Mutating a nanobody against a DUF6985 domain

The surface covered by this nanobody is a stretch of β-strands and the loops around them, on a DUF6985 domain-containing protein from Pirellulaceae. It mixes aromatic and other nonpolar side chains with several acidic ones.

Target sequence: MRIVTLLQLRLGSFSLSKGMSALTIEIPLLGRMTRDRQFSNWLCSEPIAVPFLNDQIGEFTLESYEQDRAKEDFHATIANLLAARPEVLEEIEPYLFQYYEDCQNFVEEEDEVRIDTPKDVWKFVRIEPSFMISRRGYGDEKVYVSFGGGVEWEEEHGLQIVMREGKEVVKIGPYDGHLTNSDAFDDETLENVIYVRVGQ

Starting nanobody: QVQLVESGGGLVQAGGSLRLSCGASGTIFFIHAMGWYRQASGKQRELVASISNAGNIEYADSVKGRFTISRDNAKNTVYLQMNSLKPEDTAVYYCKAVLKRLGDTTDYWGQGTQVTVSS

Predicted structure:
């Protein structure tokens, strides 16, 4: 009896192979995808270089891709993100500095993180190259990319960065998980507000 | 380190309603989904409802149309509105938060809250 046959006989017809979703899924530009053990609707990529982060190695996770009726939107979002240039960080920088400024309003002077110029802000940031790609369940229902990291001025909430369709930065600030500030605050006037000022 | 604080469980008559609440605190960045699971005596823990950061919602077939998951848009708090409760909904209900980082998926669980539906 072959090894595969023994496994099937021991585990029955509902066996591990079907429960693990043994299907090989390949996605343009990401290649082979692996199903997450805890959330079967999450597909995770192999390690891949991310050009706008100076080819830092990252990982992509797609939420509910297999059930999506417009998979081409995911493909386009991935292509846009991988085509993004490091200049996108210059677009992020002013909002990131605003977040830093607002957080400093809540600390004692001896606990301040001192950043001399907006360009120095990146010295205090660690990007986590783990990208969640999801269709937004509200609003425009487009595909978004969410990622984040640590910032030295706010260790509890860290940093969230969101890019609509992998090409347009639409949210920067403390991590709250939402894809837009309109979703986060239940306020449609915030749909295109990238950073919501606090504590001025 | 993430802590999950559950509330709202209790005893209710069949046909009644309860609202469960779960707040996440601590180092909460990288939470990508939260949800409710339940475990009845002698059974395996099963998904009841989940909501992702993107607002994508999943329900178990047995609760569709009766239970509603939602979250506070300004906080990492999720709610489970349970309507038209049946004795078979009796279980310990657990809040779960799922964190996804580079190469790692980590689950955090609450301690559970008992829901008892009497005939």
């Amino acid at each position: 009896m072959r090894i595969v046959t023994l496994l099937q006989l021991r585990l029955g017809s509902f066996s591990l192979s079907k429960g693990m979703s043994a299907l090989t899924i390949e996605i343009p530009l990401l290649g082979r995808m692996t199903r997450d053990r805890q959330f079967s609707n999450w597909l995770c990529s192999e390690p891949i270089a991310v050009p706008f982060l100076n080819d830092q190695i990252g990982e992509f996770t797609l939420e509910s891709y297999e059930q999506d009726r417009a998979k081409e939107d995911f493909h386009a979002t991935i292509a846009n993100l991988l085509a993004a240039r490091p200049e996108v960080l210059e677009e992020i920088e002013p909002y990131l500095f605003q977040y830093y400024e607002d957080c400093q309003n809540f600390v004692e002077e001896e606990d301040e993180v001192r950043i001399d110029t907006p360009k120095d802000v990146w010295k205090f940031v660690r990007i986590e190259p783990s990208f969640m790609i999801s269709r937004r369940g509200y609003g425009d229902e487009k595909v978004y990319v969410s990622f984040g990291g640590g910032v030295e001025w706010e260790e509890e909430h860290g940093l969230q960065i969101v890019m609509r369709e992998g090409k347009e930065v639409v949210k920067i600030g403390p991590y709250d998980g939402h894809l837009t500030n309109s979703d986060a605050f239940d306020d449609e006037t915030l749909e295109n507000v990238i950073y919501v000022r606090v504590g001025q | 380190q993430v802590q999950l604080v559950e509330s709202g469980g209790g005893l209710v008559q069949a046909g009644g309603s309860l609202r469960l609440s779960c707040g996440a605190s601590g180092t909460i960045f990288f939470i990508h989904a939260m949800g409710w699971y339940r475990q009845a005596s002698g059974k395996q823990r099963e998904l009841v409802a989940s909501i992702s950061n993107a607002g994508n919602i999943e329900y178990a077939d047995s609760v569709k149309g009766r239970f509603t998951i939602s979250r506070d848009n300004a906080k990492n708090t999720v709610y489970l509105q349970m309507n038209s409760l049946k004795p078979e909904d009796t279980a310990v209900y657990y809040c779960k938060a799922v964190l996804k980082r580079l190469g790692d998926t980590t689950d955090y669980w609450g301690q559970g809250t008992q829901v008892t539906v009497s005939s």

Residues are numbered sequentially along each chain, without an antibody numbering scheme. All structures and outcomes here are computational predictions, and real binding may differ.

At the start, the binder's CDR1 lay against the target's W42, M132, H157 and Y175. CDR2 made hydrogen bonds to target residues including E63 and G137, while CDR3 reached the target's D36, W42, E59 and E128. Each mutant was made from the best design so far and compared with it.

1. G103F changed a CDR3 glycine whose backbone was hydrogen-bonded to the target's E59. Predicted binding was stronger, and this became the best design so far. The phenylalanine kept that bond and laid its ring against the target's P47, I57, G58 and E59, while the binder's nearby K100 and R101 gained contacts too. The ring probably covered a partly nonpolar patch that glycine had left bare.

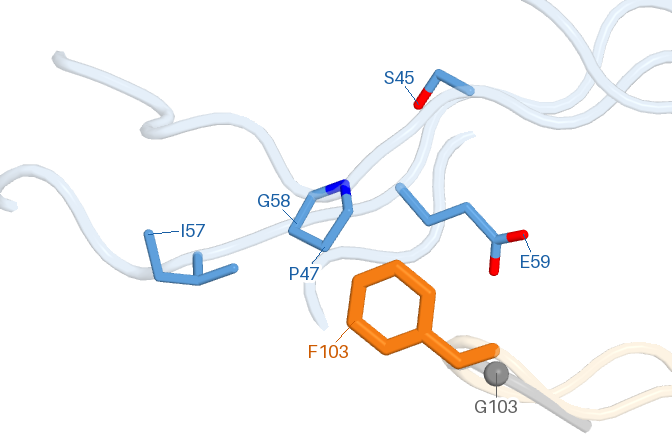
G103F beside the target's P47, I57, G58 and E59, with the old residue in gray, the new one in orange and target residues in blue. The close-ups each come from a single predicted structure, whose polar contacts are dashed; some don't hold up in repeat predictions, and the text doesn't count them.

2. N53L+T105E altered two hydrogen-bonding residues. In CDR2, N53 bonded to the target's Y175 and touched G177; in CDR3, T105 bonded to the target's D36 and rested against Q38 and W42. The pair came out behind in the prediction and was dropped. Leucine still touched Y175 and G177 but could not form the bond, and glutamate brought a negative charge close to D36. Repulsion is a plausible cause, though neither mutation was tried alone.

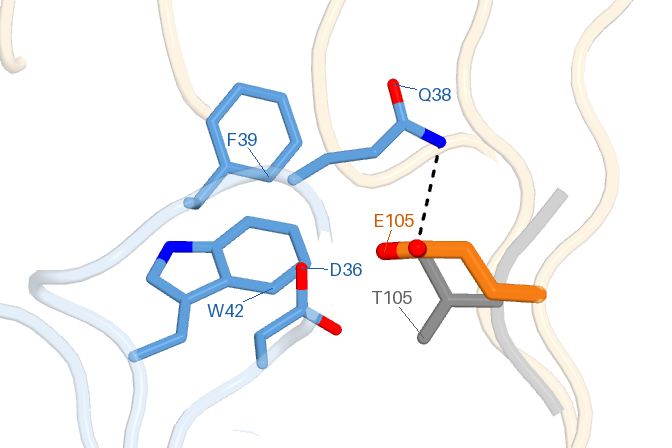
T105E with the target's D36, Q38, F39 and W42.

3. D107E lengthened a CDR3 aspartate that only grazed the target's Q38. Predicted binding was essentially unchanged, so aspartate stayed. Glutamate made the same marginal contact, as might be expected for a conservative swap at the rim of the interface.

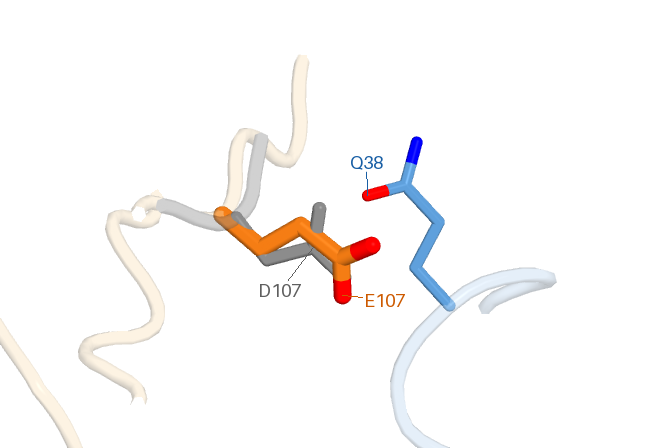
D107E near the target's Q38.

4. F103V put a small, branched side chain in place of the ring lying against the target's P47 and I57 to E59. Predicted binding was much weaker, and the mutant was discarded. Valine made no consistent contact with the target, and the binder's K100 lost touch with the target's T61 and M132. Being hydrophobic was apparently not enough: valine may be too short to cover this patch.

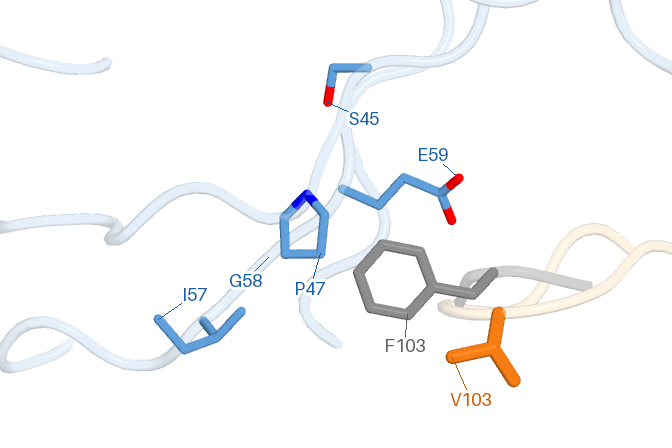
F103V with the target's P47, I57, G58 and E59.

5. S50A+F103V combined the same replacement of the ring with a change to a CDR2 serine that brushed the target's F39. This mutant fell far behind in the prediction and was set aside. Alanine settled against F39, and this time valine kept the backbone bond to the target's E59 and touched P47, but not I57 or G58. Since F103V had done similar damage alone, it was the likely cause.

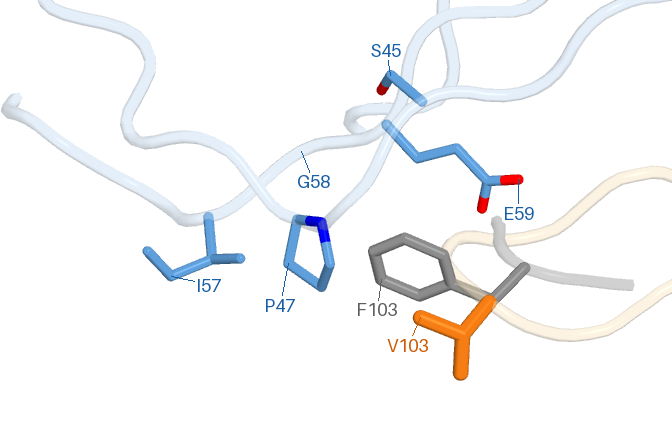
F103V, in the double mutant, with the target's P47, I57, G58 and E59.

6. K100I+T105K moved a positive charge along CDR3. K100 had formed a salt bridge with the target's E59 and stretched across W42, T61 and M132, while T105 was bonded to the target's D36. The model predicted much weaker binding, and neither mutation was kept. The new lysine did pair with D36, but isoleucine retained only W42. The nanobody also moved on the target, losing several CDR1 contacts. Giving up a side chain that supplied both reach and charge may have been costly, but the two effects cannot be separated.

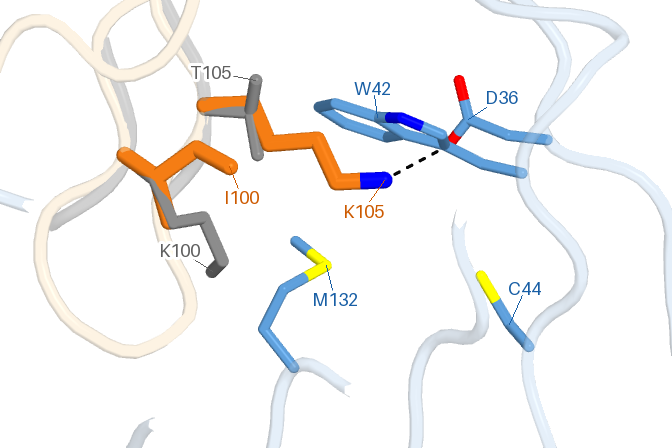
K100I+T105K with the target's D36, W42, C44 and M132, the earlier binder superimposed on the mutant.

7. F29Y+N53S changed a CDR1 phenylalanine that touched the target's E156 to G158 and Y175, along with the asparagine bonded to Y175. The prediction came out about level, and the best design so far stood. Tyrosine covered nearly the same surface, while serine touched the target's G177 without bonding to Y175. That bond therefore looked dispensable, which pointed tentatively to T105E as the trouble in mutant 2.

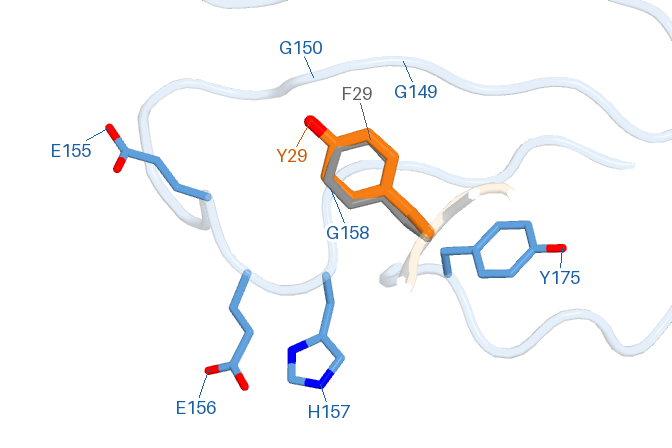
F29Y with the target's E156, H157, G158 and Y175.

8. H32Y enlarged a CDR1 ring that sat against the target's W42 and M132. Predicted binding was weaker, so histidine remained. Tyrosine touched the same residues, but the binder's R101, L102 and T105 lost contacts with the target's E128, S130 and W42, respectively. The larger ring may have nudged CDR3 out of place, although its own contacts do not explain the result.

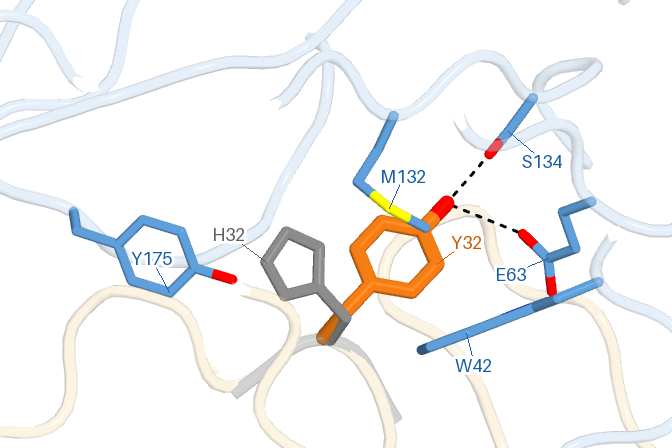
H32Y with the target's W42, E63, M132 and Y175.

9. L102W replaced a CDR3 leucine that lay against the target's G58, E59 and E128 to S130, with its backbone bonded to E128. Predicted binding hardly moved, and the mutation was not adopted. Tryptophan kept that bond and added one to the backbone of the target's I57, but gave up G58, E59 and S130. The gains and losses seem to have canceled.

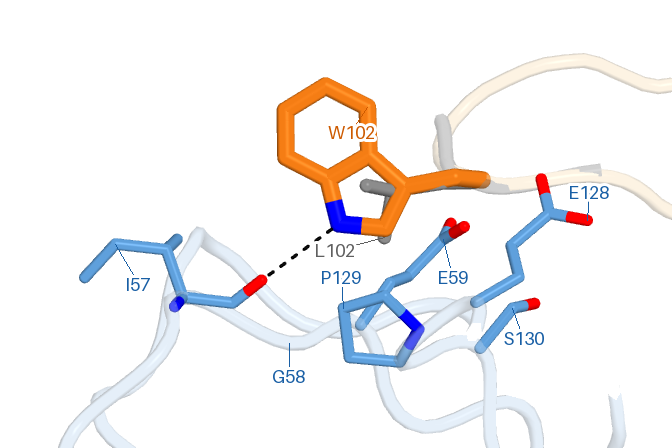
L102W with the target's I57 to E59 and E128 to S130.

10. E58D+R101K shortened a CDR2 glutamate that skimmed the target's N41 and replaced a CDR3 arginine salt-bridged to the target's E128. The pair was neither ahead nor behind in the prediction and was not carried forward. Aspartate remained peripheral, and lysine made only glancing contacts, without the salt bridge. That ion pair probably contributed little, as is common when charges are exposed to water.

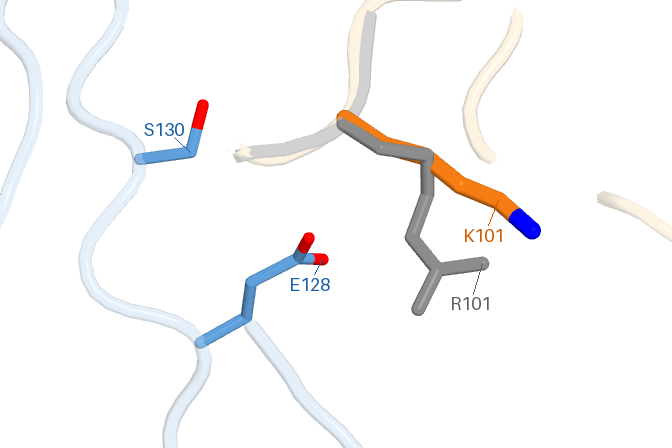
R101K with the target's E128 and S130.

11. F29W put a larger ring where phenylalanine met the target's E156 to G158 and Y175. Predicted binding stayed about the same, and phenylalanine was retained. Tryptophan extended to the target's G149 and G150 but left E156. Together with mutant 7, this suggested a site that accepts different aromatic rings without rewarding extra size.

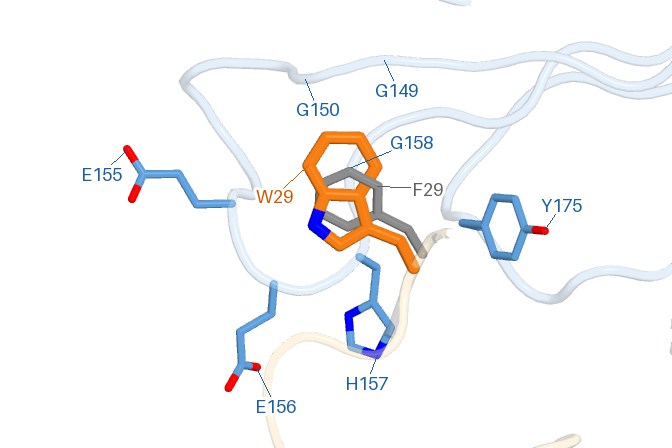
F29W with the target's G149, G150, H157, G158 and Y175.

12. F103D substituted an acid for the ring covering the target's P47 and I57 to E59. It came out far behind in the prediction and went no further. The ring's contacts disappeared, aspartate sat near the negatively charged E59, and the binder's R101 lost its salt bridge to the target's E128. Charge repulsion likely compounded the loss of nonpolar packing.

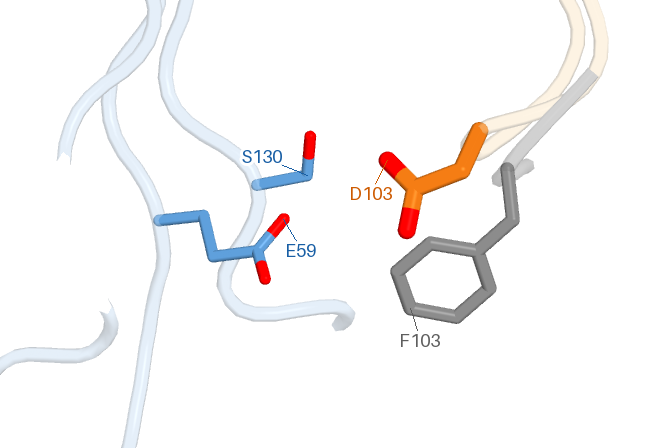
F103D with the target's E59 and S130, the earlier binder superimposed on the mutant.

13. L102I swapped the leucine lying between the target's G58 and E59 on one side and E128 to S130 on the other for its isomer. There was no clear change in predicted binding, so leucine stayed. Isoleucine preserved the backbone bond to E128 and the contacts with G58 and P129. As with tryptophan, the exact shape of the hydrophobic side chain seemed to matter little.

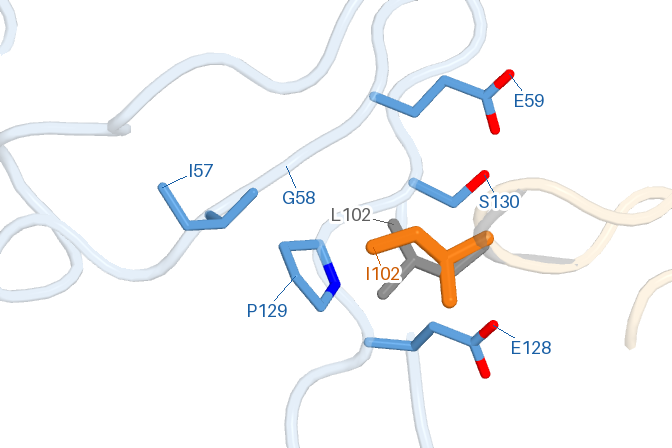
L102I with the target's G58, E59, E128, P129 and S130.

14. I31L+A33V changed two CDR1 residues: I31, whose backbone bonded to the target's Y175, and A33, which touched the target's F39. The pair came out ahead in the prediction and, added to G103F, became the best design so far. Leucine kept the backbone bond, while valine reached the target's W42 as well as F39. Fuller packing against these rings is a reasonable explanation, but neither mutation can be credited separately.

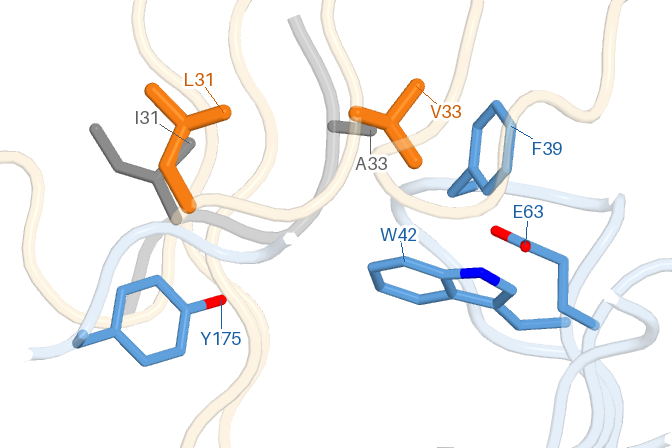
I31L+A33V with the target's F39, W42, E63 and Y175.

15. L31G+L102R replaced two leucines, whose backbones bonded to the target's Y175 and E128, respectively. Predicted binding was far weaker, and both leucines were kept. Neither new residue held a lasting contact, the nanobody sat differently, and its F29 and F30 lost contacts as well. Glycine may have loosened CDR1, or arginine may have suited a site that had accepted hydrophobic residues poorly; the pair does not reveal which.

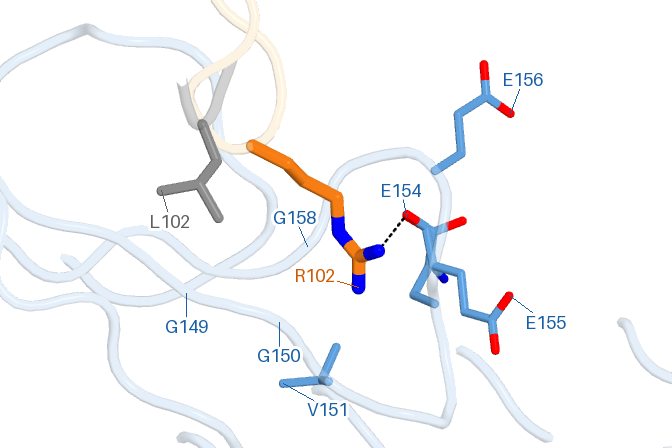
L102R with the target's G149 to V151, E154 to E156 and G158, the earlier binder superimposed on the mutant.

The best design overall was mutant 14, carrying I31L+A33V+G103F. Its predicted binding was much stronger than that of the starting nanobody, and its interface was modeled with confidence.

Final sequence: QVQLVESGGGLVQAGGSLRLSCGASGTIFFLHVMGWYRQASGKQRELVASISNAGNIEYADSVKGRFTISRDNAKNTVYLQMNSLKPEDTAVYYCKAVLKRLFDTTDYWGQGTQVTVSS

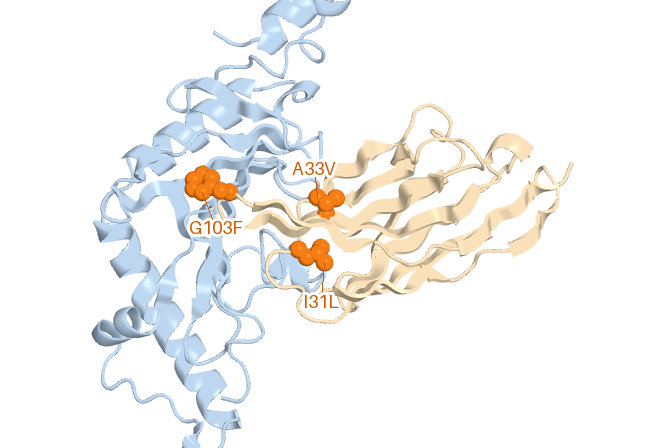
The final complex, with the target in pale blue, the binder in pale orange and the side chains that differ from the start as orange spheres.

For this target, the predictions most clearly favored a large aromatic side chain at binder position 103, covering the target's P47 and I57 to E59. Phenylalanine beat glycine, whereas valine and aspartate fell far behind it. In CDR1 they favored L31 and V33 together, with histidine rather than tyrosine at 32, against the target's Y175, F39 and W42.

Binder position 29 accepted each aromatic tried, and 102 accepted leucine, isoleucine or tryptophan, all with the backbone bond to the target's E128. Conservative swaps at binder positions 58, 101 and 107 made little difference. On the less certain evidence of double mutants, the predictions favored keeping the binder's K100 across the target's W42, E59 and M132, keeping T105 beside the target's D36, and avoiding L31G with L102R. They also argued against placing new acidic side chains beside the target's E59 and, probably, D36.